The site on this metal-sulfur cluster assembly factor from a Latescibacteria bacterium poses a mixed chemical problem. Its helices set aromatic and aliphatic side chains beside charged ones, and the neighboring tail carries both carboxylates and a leucine. An antibody Fv must cover the nonpolar surface while accommodating the polar groups around it. All structures and effects described here come from computation, not from experiment.

Target sequence: MGKDKRNLGDLRHRVLERLKGVQDPELKTDVVSLGLIRELSVDEGGRVHIVFRPTSPLCPLAFKIALDIREAAEEVEGVREVEVEAVDFLWANQLRAFLKGAREDGLT

Starting Fv: VH: DVQLQQSGAELVRPGASVKLSCKASGYLFTKNAMHWVKQTPVHGLEWIGAINAGRGKTAYSQKFKGKATKTADKSSSTAYMELRSLTSEDSAVYYCTIKARGVAGLHYWGQGTLVTVSS VL: DIVMTQSPKSMSMSVGERVTLSCKASENIYFNLSWYQQKPEQSPKLLIYGAALRATGVPDRFTGSGSATDFTLTLSSVQAEDLADYYCGQRYKRPFTFGAGTKLELK

Predicted complex (target, then binder):
Amino acid sequence: MGKDKRNLGDLRHRVLERLKGVQDPELKTDVVSLGLIRELSVDEGGRVHIVFRPTSPLCPLAFKIALDIREAAEEVEGVREVEVEAVDFLWANQLRAFLKGAREDGLT
Amino acid sequence: DVQLQQSGAELVRPGASVKLSCKASGYLFTKNAMHWVKQTPVHGLEWIGAINAGRGKTAYSQKFKGKATKTADKSSSTAYMELRSLTSEDSAVYYCTIKARGVAGLHYWGQGTLVTVSS
Amino acid sequence: DIVMTQSPKSMSMSVGERVTLSCKASENIYFNLSWYQQKPEQSPKLLIYGAALRATGVPDRFTGSGSATDFTLTLSSVQAEDLADYYCGQRYKRPFTFGAGTKLELK
């Protein structure tokens, strides 16, 4: 029981470390160092919720960055489901729909 | 480099079955779903279904349920698709394909397997 | 099923001309549209995903645009090697579906 809470904090940390491998294509700097990751939460079911802020409210590369964030988080052992949202982004609802359609639902 | 190597052309009789193969290399076979696509001049490109060998999960287009069965062999990184009760409607080129990491589309394609069903 | 309708069926162009291909979805697929190129006797090749994102190695003369139900693929300057069939496809909702294609011919 105590290891479950320690494992949750460990899982969050491992996800955060993995996100350091995700680069902004234009700036060639990782999204964590750029301060783009605004929220990162995990639960006991291995569900991860990530909120990121694109570099501008109209950034077309935000779709690529969000996809890279989700897939990087999905590679971490213990992660079962990842949701990625954008804040301060004009197309946040469209991004959510894009990420949903890009997922291989029922096959992951 | 990712490669999808498909089995050779098949000439088969109506009513028979055929088992097509797709050998994958250059990526984690168990981490990606393998999709199958049929191509004919009349209907163009049609998605048949997919299999995730690592999770043991399959999905089929309703049109192809009962016609196509997908399996996989993890030890050889090979996906299979069996087509049964063949008719001339099954004559087509069949592709295996996968998405790439960080790509929301079907990025890598096998070379295709021609199946000809003739009486 | 989501029906993908492409137009025109075919077109003939000279090298260097600008061409625009249309793809319409029967329902909102947001940005979940890909474009594929298929040369004679070859497998499809992914050009564009997410409506406008270019796959690695695809020349920047290929530009995708659109959202929701109306999408276009633009070649800013057609080259001889662009002779092919072009298909759009959606992976928003199962079954995944493709358009019937546009055949690009060079004079």
């Amino acid at each position: 029981m105590g290891k479950d809470k320690r494992n949750l904090g460990d899982l969050r940390h491992r996800v955060l470390e993995r996100l350091k491998g995700v680069q902004d294509p234009e700036l060639k700097t990782d999204v964590v160092s750029l301060g783009l990751i605004r929220e990162l939460s995990v639960d006991e079911g291995g569900r991860v919720h990530i909120v990121f802020r694109p570099t501008s409210p109209l950034c077309p590369l935000a779709f690529k960055i969000a996809l890279d964030i989700r897939e990087a988080a999905e590679e971490v052992e213990g992660v079962r489901e990842v949701e990625v949202e954008a804040v301060d982004f004009l197309w946040a609802n469209q991004l959510r729909a894009f990420l949903k359609g890009a997922r291989e639902d029922g096959l992951t | 480099d990712v490669q999808l190597q498909q089995s050779g052309a098949e000439l088969v009789r109506p009513g028979a079955s055929v088992k097509l193969s797709c050998k994958a290399s250059g990526y984690l076979f168990t981490k990606n779903a393998m999709h199958w696509v049929k191509q004919t001049p009349v209907h163009g490109l049609e998605w048949i279904g997919a299999i995730n060998a690592g999770r043991g999960k399959t999905a089929y287009s309703q049109k192809f349920k009962g016609k196509a069965t997908k399996t996989a062999d993890k030890s050889s990184s090979t996906a299979y698709m069996e087509l049964r009760s063949l008719t001339s409607e099954d004559s087509a080129v069949y592709y295996c394909t996968i998405k790439a990491r960080g790509v929301a589309g079907l990025h890598y394609w096998g070379q295709g397997t021609l199946v000809t069903v003739s009486s | 099923d989501i029906v993908m309708t492409q137009s025109p069926k075919s077109m003939s162009m000279s090298v260097g001309e600008r061409v625009t291909l249309s793809c319409k979805a029967s329902e909102n697929i947001y940005f979940n549209l890909s474009w594929y190129q298929q040369k004679p006797e070859q497998s499809p090749k992914l050009l564009i995903y997410g409506a406008a994102l270019r796959a690695t190695g695809v020349p920047d003369r290929f530009t995708g645009s659109g959202s929701a139900t109306d999408f276009t693929l633009t070649l800013s300057s057609v080259q001889a090697e662009d002779l092919a069939d072009y298909y759009c496809g959606q992976r928003y909702k199962r079954p995944f579906t493709f358009g019937a294609g546009t055949k690009l011919e060079l004079k």

Numbering runs sequentially along each chain. Each mutant is made from, and compared with, the incumbent, the best design so far.

What does light-chain Y30->K + Y92->F do? Y30 rests against target A97, and Y92 against target G101. The pair is predicted to stabilize the complex, and this mutant becomes the incumbent. K30 reaches target Q94 as well as A97, while F92 only grazes A97. Light-chain F31 gains contact with target W91, and light-chain Y49 with target F98. Light-chain N32 stops packing against F98 but gains a hydrogen bond to the A97 backbone. A closer fit along this helix may explain the gain, though neither substitution can be credited alone.

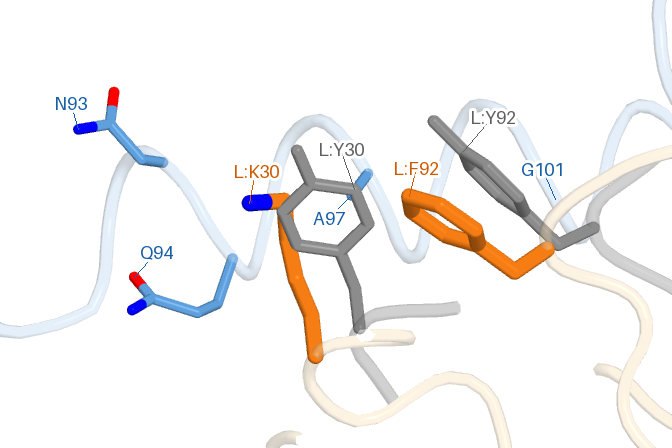
Light-chain Y30->K + Y92->F near target Q94, A97 and G101, with old side chains gray, new ones orange and target residues blue. Each close-up shows one of several predicted models, with close polar atoms joined by dashes; the description keeps to bonds found in a majority of the models.

How does light-chain N32->G + F92->W fare? N32 hydrogen-bonds to the backbone of target A97, which F92 touches lightly. The prediction is a strong destabilization, with no reliable placement of the antibody. Glycine has no amide to make that bond, and tryptophan may be too large for its spot.

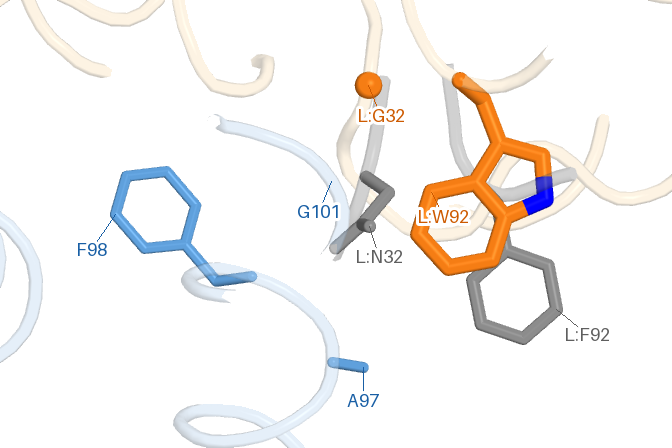
Light-chain N32->G + F92->W beside target A97, F98 and G101.

What about heavy-chain V103->P + light-chain F31->K? V103 brushes target L67, while F31 lies against target F63, W91 and Q94. This mutant is predicted to destabilize the complex severely, leaving its arrangement uncertain. Lysine brings a charge to a largely aromatic patch, and proline may distort CDR-H3.

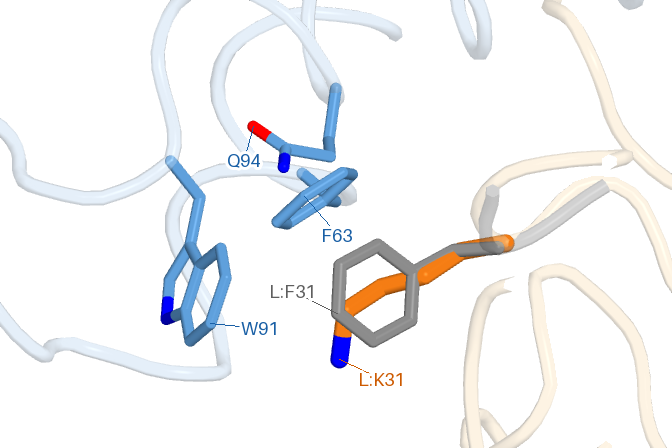
Light-chain F31->K, overlaid on the incumbent's pose, with target F63, W91 and Q94.

What follows from heavy-chain G102->I + light-chain F92->Y? The G102 backbone hydrogen-bonds to target K64 and E71, and F92 skims target A97. A large predicted destabilization follows, and no convincing pose emerges. The starting design tolerates tyrosine at light-chain 92, so suspicion falls on isoleucine, whose branched side chain may keep the loop from approaching the helix.

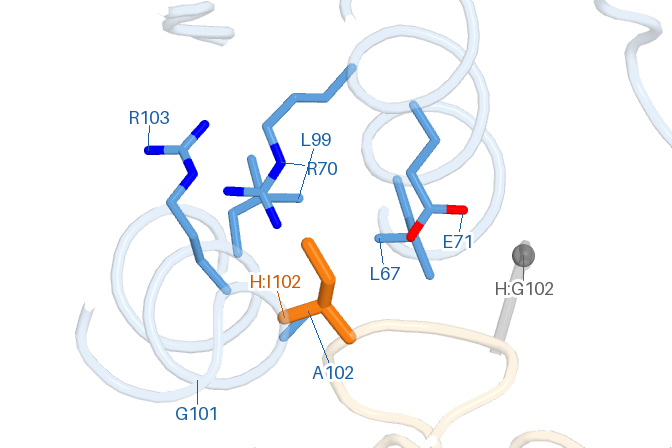
Heavy-chain G102->I, overlaid on the incumbent's pose, near target L67, E71 and A102.

How does the complex respond to heavy-chain G102->Y + light-chain F31->L? G102 bonds through its backbone to target K64 and E71, and F31 covers target F63, W91 and Q94. The complex is predicted to be much less stable, and its geometry is unresolved. Tyrosine may crowd the loop, while leucine stays nonpolar but lacks a flat aromatic face.

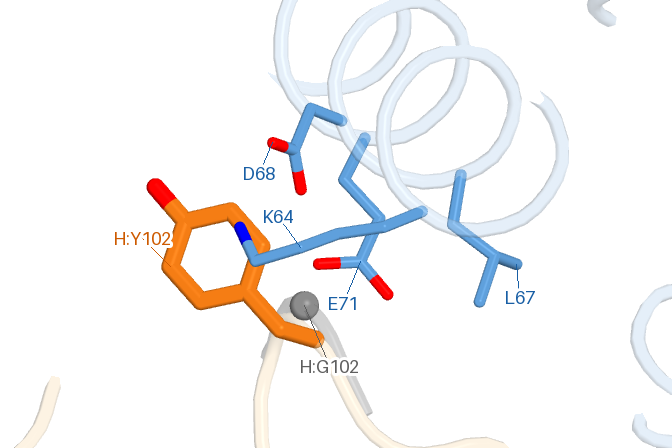
Heavy-chain G102->Y with target K64, L67, D68 and E71.

What is the effect of heavy-chain K31->Y + light-chain R94->N? K31 has no steady partner, whereas R94 hydrogen-bonds to the backbone of target E104 and D105 and leans on L107. The substitutions are predicted to destabilize the complex, though less drastically. Y31 just reaches target E75, and N94 only grazes target G106 and L107. Heavy-chain A33 gains contact with target E104, but heavy-chain N52 loses L107. Asparagine is probably too short to hold the tail as arginine does.

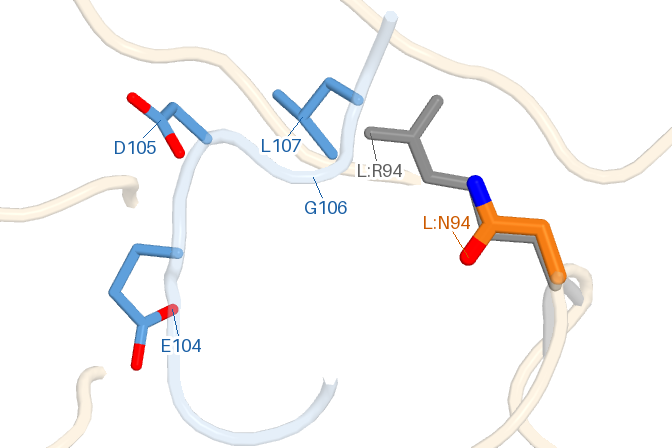
Light-chain R94->N beside target E104, D105, G106 and L107.

Where does heavy-chain T58->Y + light-chain F31->L lead? T58 makes glancing contact with target L107, and F31 sits on target F63, W91 and Q94. It leads to a sharp predicted loss of stability, without a dependable pose. Leucine at light-chain 31 has now fared badly with different partners, which suggests, without proving, that the ring matters.

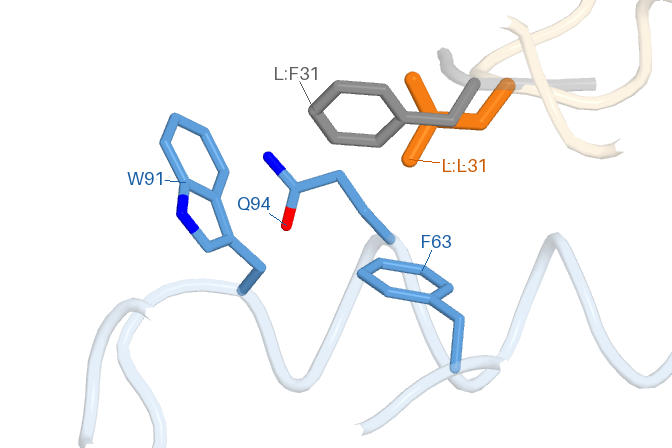
Light-chain F31->L with target F63, W91 and Q94.

What happens with heavy-chain G102->Y + light-chain Y49->L? G102 makes its backbone bonds to target K64 and E71, and the framework residue Y49 contacts target F98. The mutant is predicted to destabilize the complex greatly, and the antibody shifts. Y102 now lies against target K64 and L67, while L49 only brushes target Q94. CDR-H2 gains contacts with the tail, including hydrogen bonds to the backbone of target D105 and G106. However, heavy-chain K99 and R101 lose their salt bridges to target E71 and E75, even as R101 escapes the like charge of target R18. The tyrosine seems to find room only at the expense of these ion pairs.

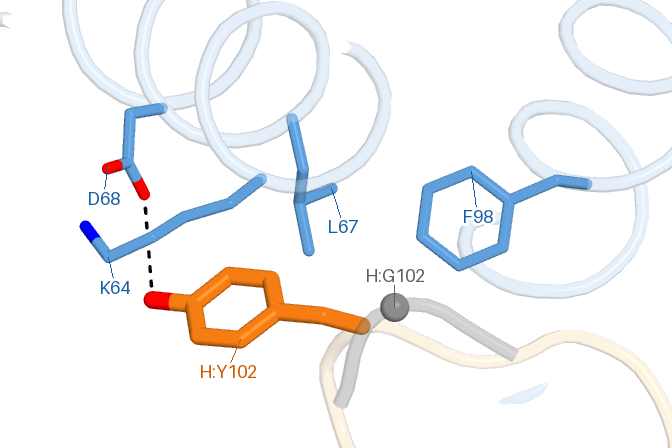
Heavy-chain G102->Y with target K64, L67, D68 and F98, the incumbent overlaid on the mutant's pose.

What does heavy-chain N32->L + A104->F bring? This N32 has no lasting target contact, and A104 sits against target F98. Predicted stability falls steeply, and the antibody finds no clear position. A phenyl ring may not fit where a methyl group does, although leucine could also disturb CDR-H1.

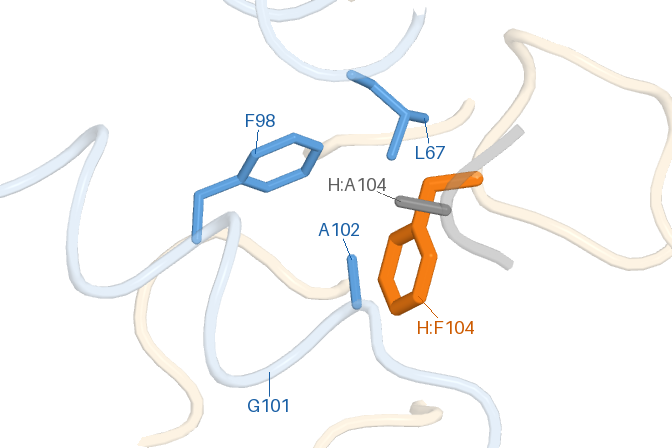
Heavy-chain A104->F among target L67, F98, G101 and A102.

How does heavy-chain G102->D + light-chain R94->K compare? G102 bonds to target K64 and E71, while R94 holds the tail at target E104, D105 and L107. It is predicted to destabilize the complex heavily, and no pose can be trusted. Aspartate adds a side chain, and a negative one, near target D68 and E71. Lysine keeps arginine's charge but offers less scope for hydrogen bonding.

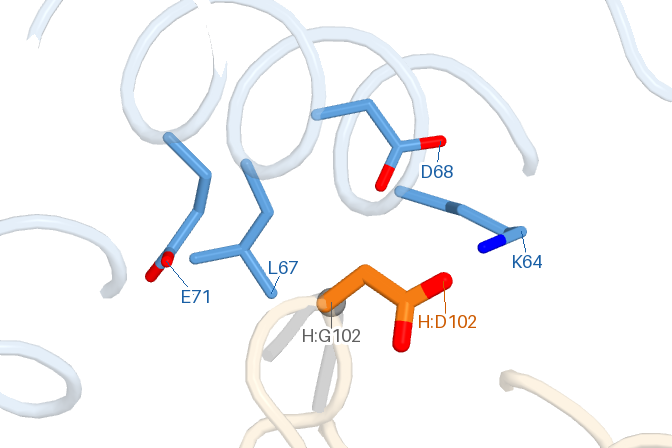
Heavy-chain G102->D near target K64, L67, D68 and E71.

What comes of heavy-chain A104->L + light-chain F31->D? A104 meets target F98, and F31 meets target F63, W91 and Q94. Strong destabilization is predicted, with the binding mode left undefined. Leucine may overfill the space beside F98, and a carboxylate is a poor match for aromatic neighbors.

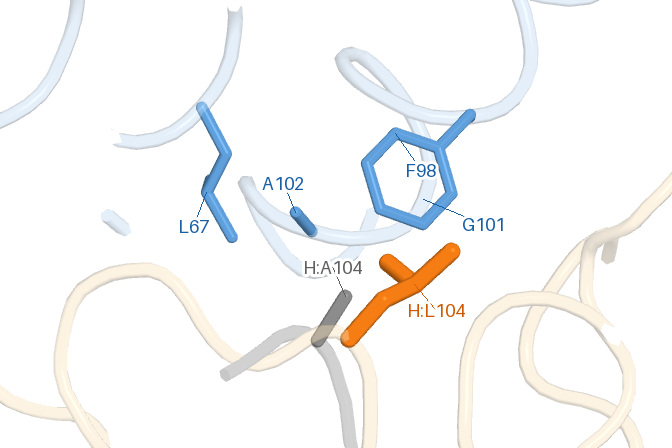
Heavy-chain A104->L, overlaid on the incumbent's pose, with target L67, F98, G101 and A102.

What does heavy-chain R101->P + L106->K change? R101 forms a salt bridge with target E75 but also lies near the positive target R18. L106 grazes target E104. The pair is predicted to destabilize the complex markedly and yields no credible pose. Proline removes the salt bridge and constrains the loop, and lysine near E104 evidently does not compensate.

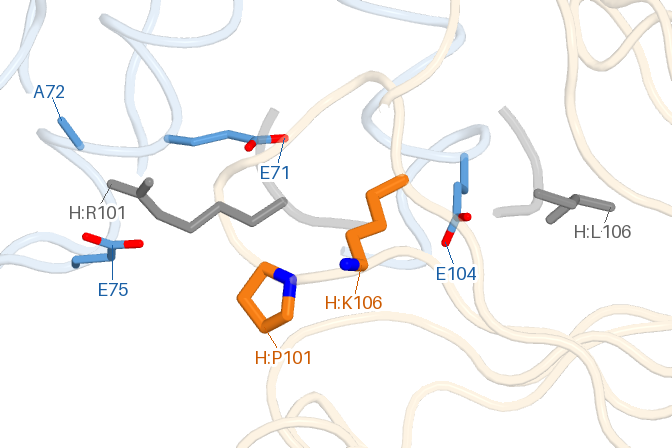
Heavy-chain R101->P + L106->K, overlaid on the incumbent's pose, with target E71, E75 and E104.

And heavy-chain R101->N + L106->I? Again R101 pairs with target E75, and L106 lightly touches target E104. Here too the predicted destabilization is large and the placement doubtful. These milder substitutions share the loss of arginine with the previous mutant, so its bridge probably outweighs any repulsion from target R18. The leucine is replaced both times, however, and may also matter.

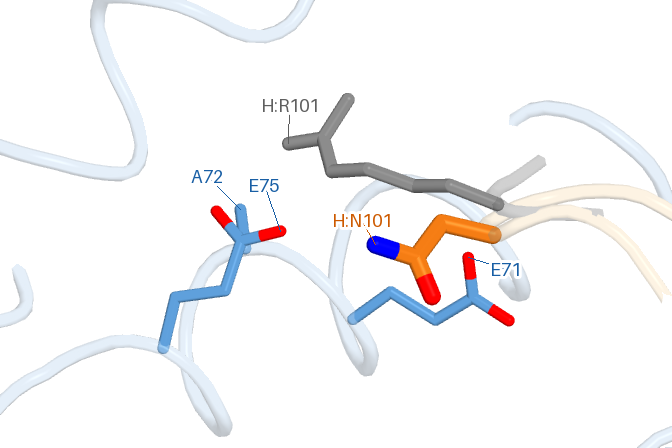
Heavy-chain R101->N, overlaid on the incumbent's pose, near target E71, A72 and E75.

What results from heavy-chain G102->S + A104->S? G102 bonds to target K64 and E71, and A104 adjoins target F98. Small as they are, the substitutions are predicted to destabilize the complex severely, and no firm pose remains. The loop may need a backbone shape that glycine adopts most easily, and a hydroxyl may suit F98 less than a methyl does.

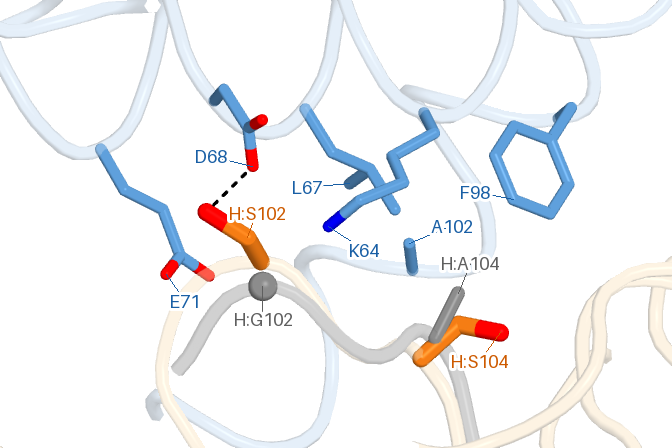
Heavy-chain G102->S + A104->S with target K64, E71 and F98.

How does heavy-chain K57->R + G102->S perform? K57 lies along target L107, while G102 bonds to target K64 and E71. The complex is predicted to be far less stable, with no well-defined arrangement. Since arginine is a conservative replacement for lysine, the loss of glycine is the likelier cause.

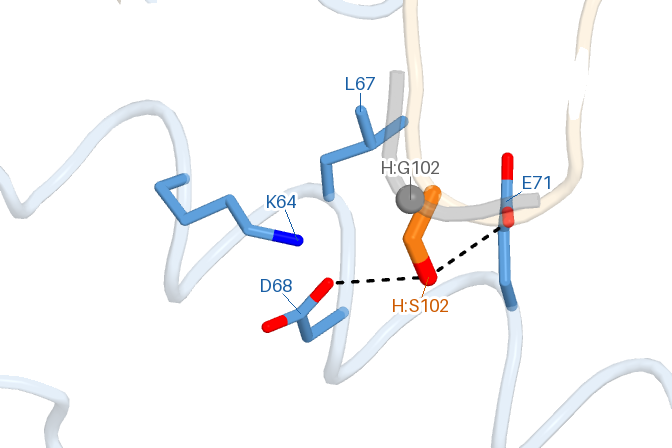
Heavy-chain G102->S beside target K64, L67, D68 and E71.

What about heavy-chain K99->M + light-chain Y49->I? K99 forms a salt bridge with target E71 and contacts target A102 and E104. Y49 rests on target F98. A major destabilization is predicted, and the pose is unreliable. Methionine has roughly lysine's length but no charge to offer E71, and isoleucine gives up the aromatic contact with F98.

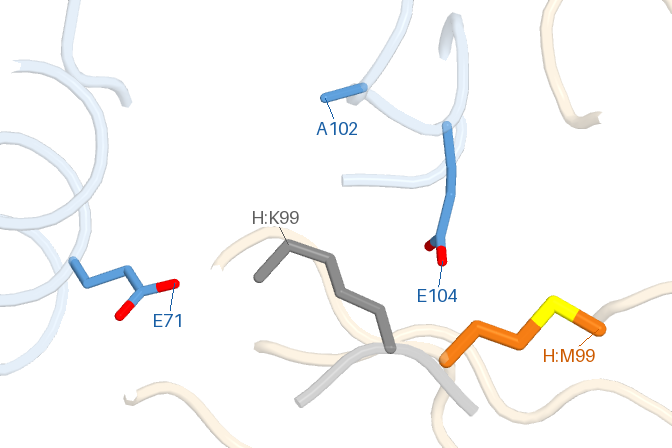
Heavy-chain K99->M with target E71, A102 and E104.

What does heavy-chain T58->L + light-chain R91->Y do? T58 skims target L107, and R91 lies against target E104 in a salt bridge. This mutant is predicted to stabilize the complex and becomes the incumbent. Y91 gives up the bridge and settles against target F98 and G101, while L58 still only skims L107. Heavy-chain K57, light-chain N32 and light-chain R94 gain hydrogen bonds involving target G106, F98 and D105, respectively, though heavy-chain N52 stops packing against L107. Covering the nonpolar helix face with a ring plausibly repays the lost ion pair, but the tyrosine is not tested alone.

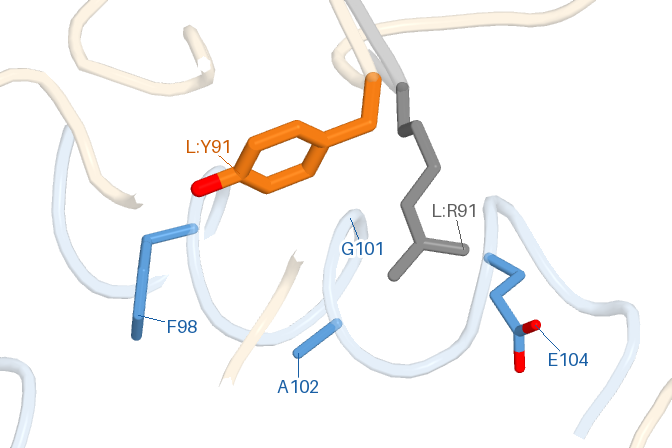
Light-chain R91->Y with target F98, G101, A102 and E104.

How does heavy-chain G102->Y + light-chain F96->L fare in this background? G102 still bonds to target K64 and E71, and F96 lies against target E104 and D105. The pair is predicted to destabilize the complex profoundly, leaving no believable pose. Tyrosine probably again obstructs the loop's close approach, and leucine may support the tail less well than a ring.

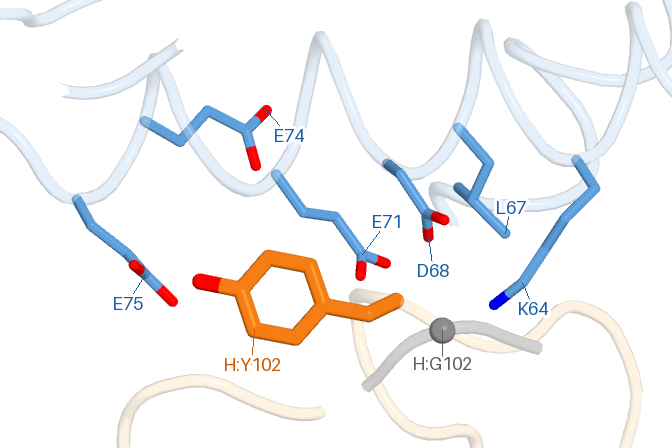
Heavy-chain G102->Y, overlaid on the incumbent's pose, near target K64, L67, D68 and E71.

The best design carries heavy-chain T58->L + light-chain Y30->K + R91->Y + Y92->F. It is predicted to form a much more stable complex than the starting Fv, with a confidently modelled interface.

Final Fv: VH: DVQLQQSGAELVRPGASVKLSCKASGYLFTKNAMHWVKQTPVHGLEWIGAINAGRGKLAYSQKFKGKATKTADKSSSTAYMELRSLTSEDSAVYYCTIKARGVAGLHYWGQGTLVTVSS VL: DIVMTQSPKSMSMSVGERVTLSCKASENIKFNLSWYQQKPEQSPKLLIYGAALRATGVPDRFTGSGSATDFTLTLSSVQAEDLADYYCGQYFKRPFTFGAGTKLELK

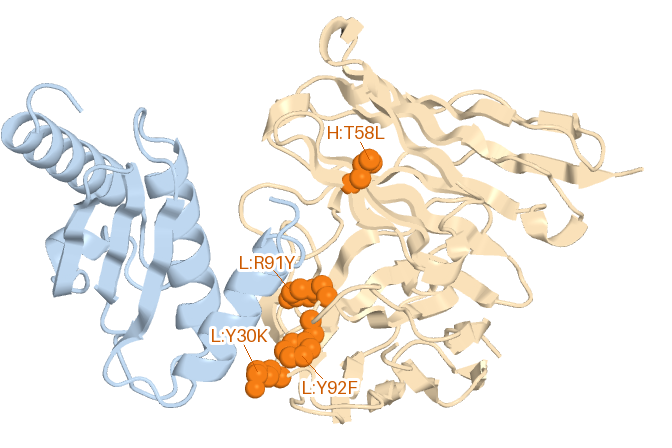
The whole final complex, with the target pale blue, the binder pale orange and side chains that differ from the start as orange spheres.

Since substitutions always come in pairs, lessons about single positions are inferences. On the target's nonpolar face, the predictions favor aromatic rings: light-chain F31 against target F63, W91 and Q94, and light-chain Y49 and Y91 against target F98. Light-chain K30 and F92 line target A97, and the amide of light-chain N32 bonds to the helix backbone.

Toward the acidic helix, they favor positive side chains, with heavy-chain K99 facing target E71 and heavy-chain R101 facing target E75. They also favor a compact CDR-H3, with glycine at heavy-chain 102 and alanine at 104. Along the tail, light-chain R94 pairs with target D105, light-chain F96 and heavy-chain H35 meet target E104, and CDR-H2 holds target G106 through T108.

The predictions argue against any side chain at heavy-chain 102, bulk or polarity at heavy-chain 104, replacing the rings at light-chain 31 and 49, neutralizing heavy-chain 99 or 101, and shortening light-chain R94. Not every salt bridge needs keeping, however: at light-chain 91, the favored design has a ring against the helix instead.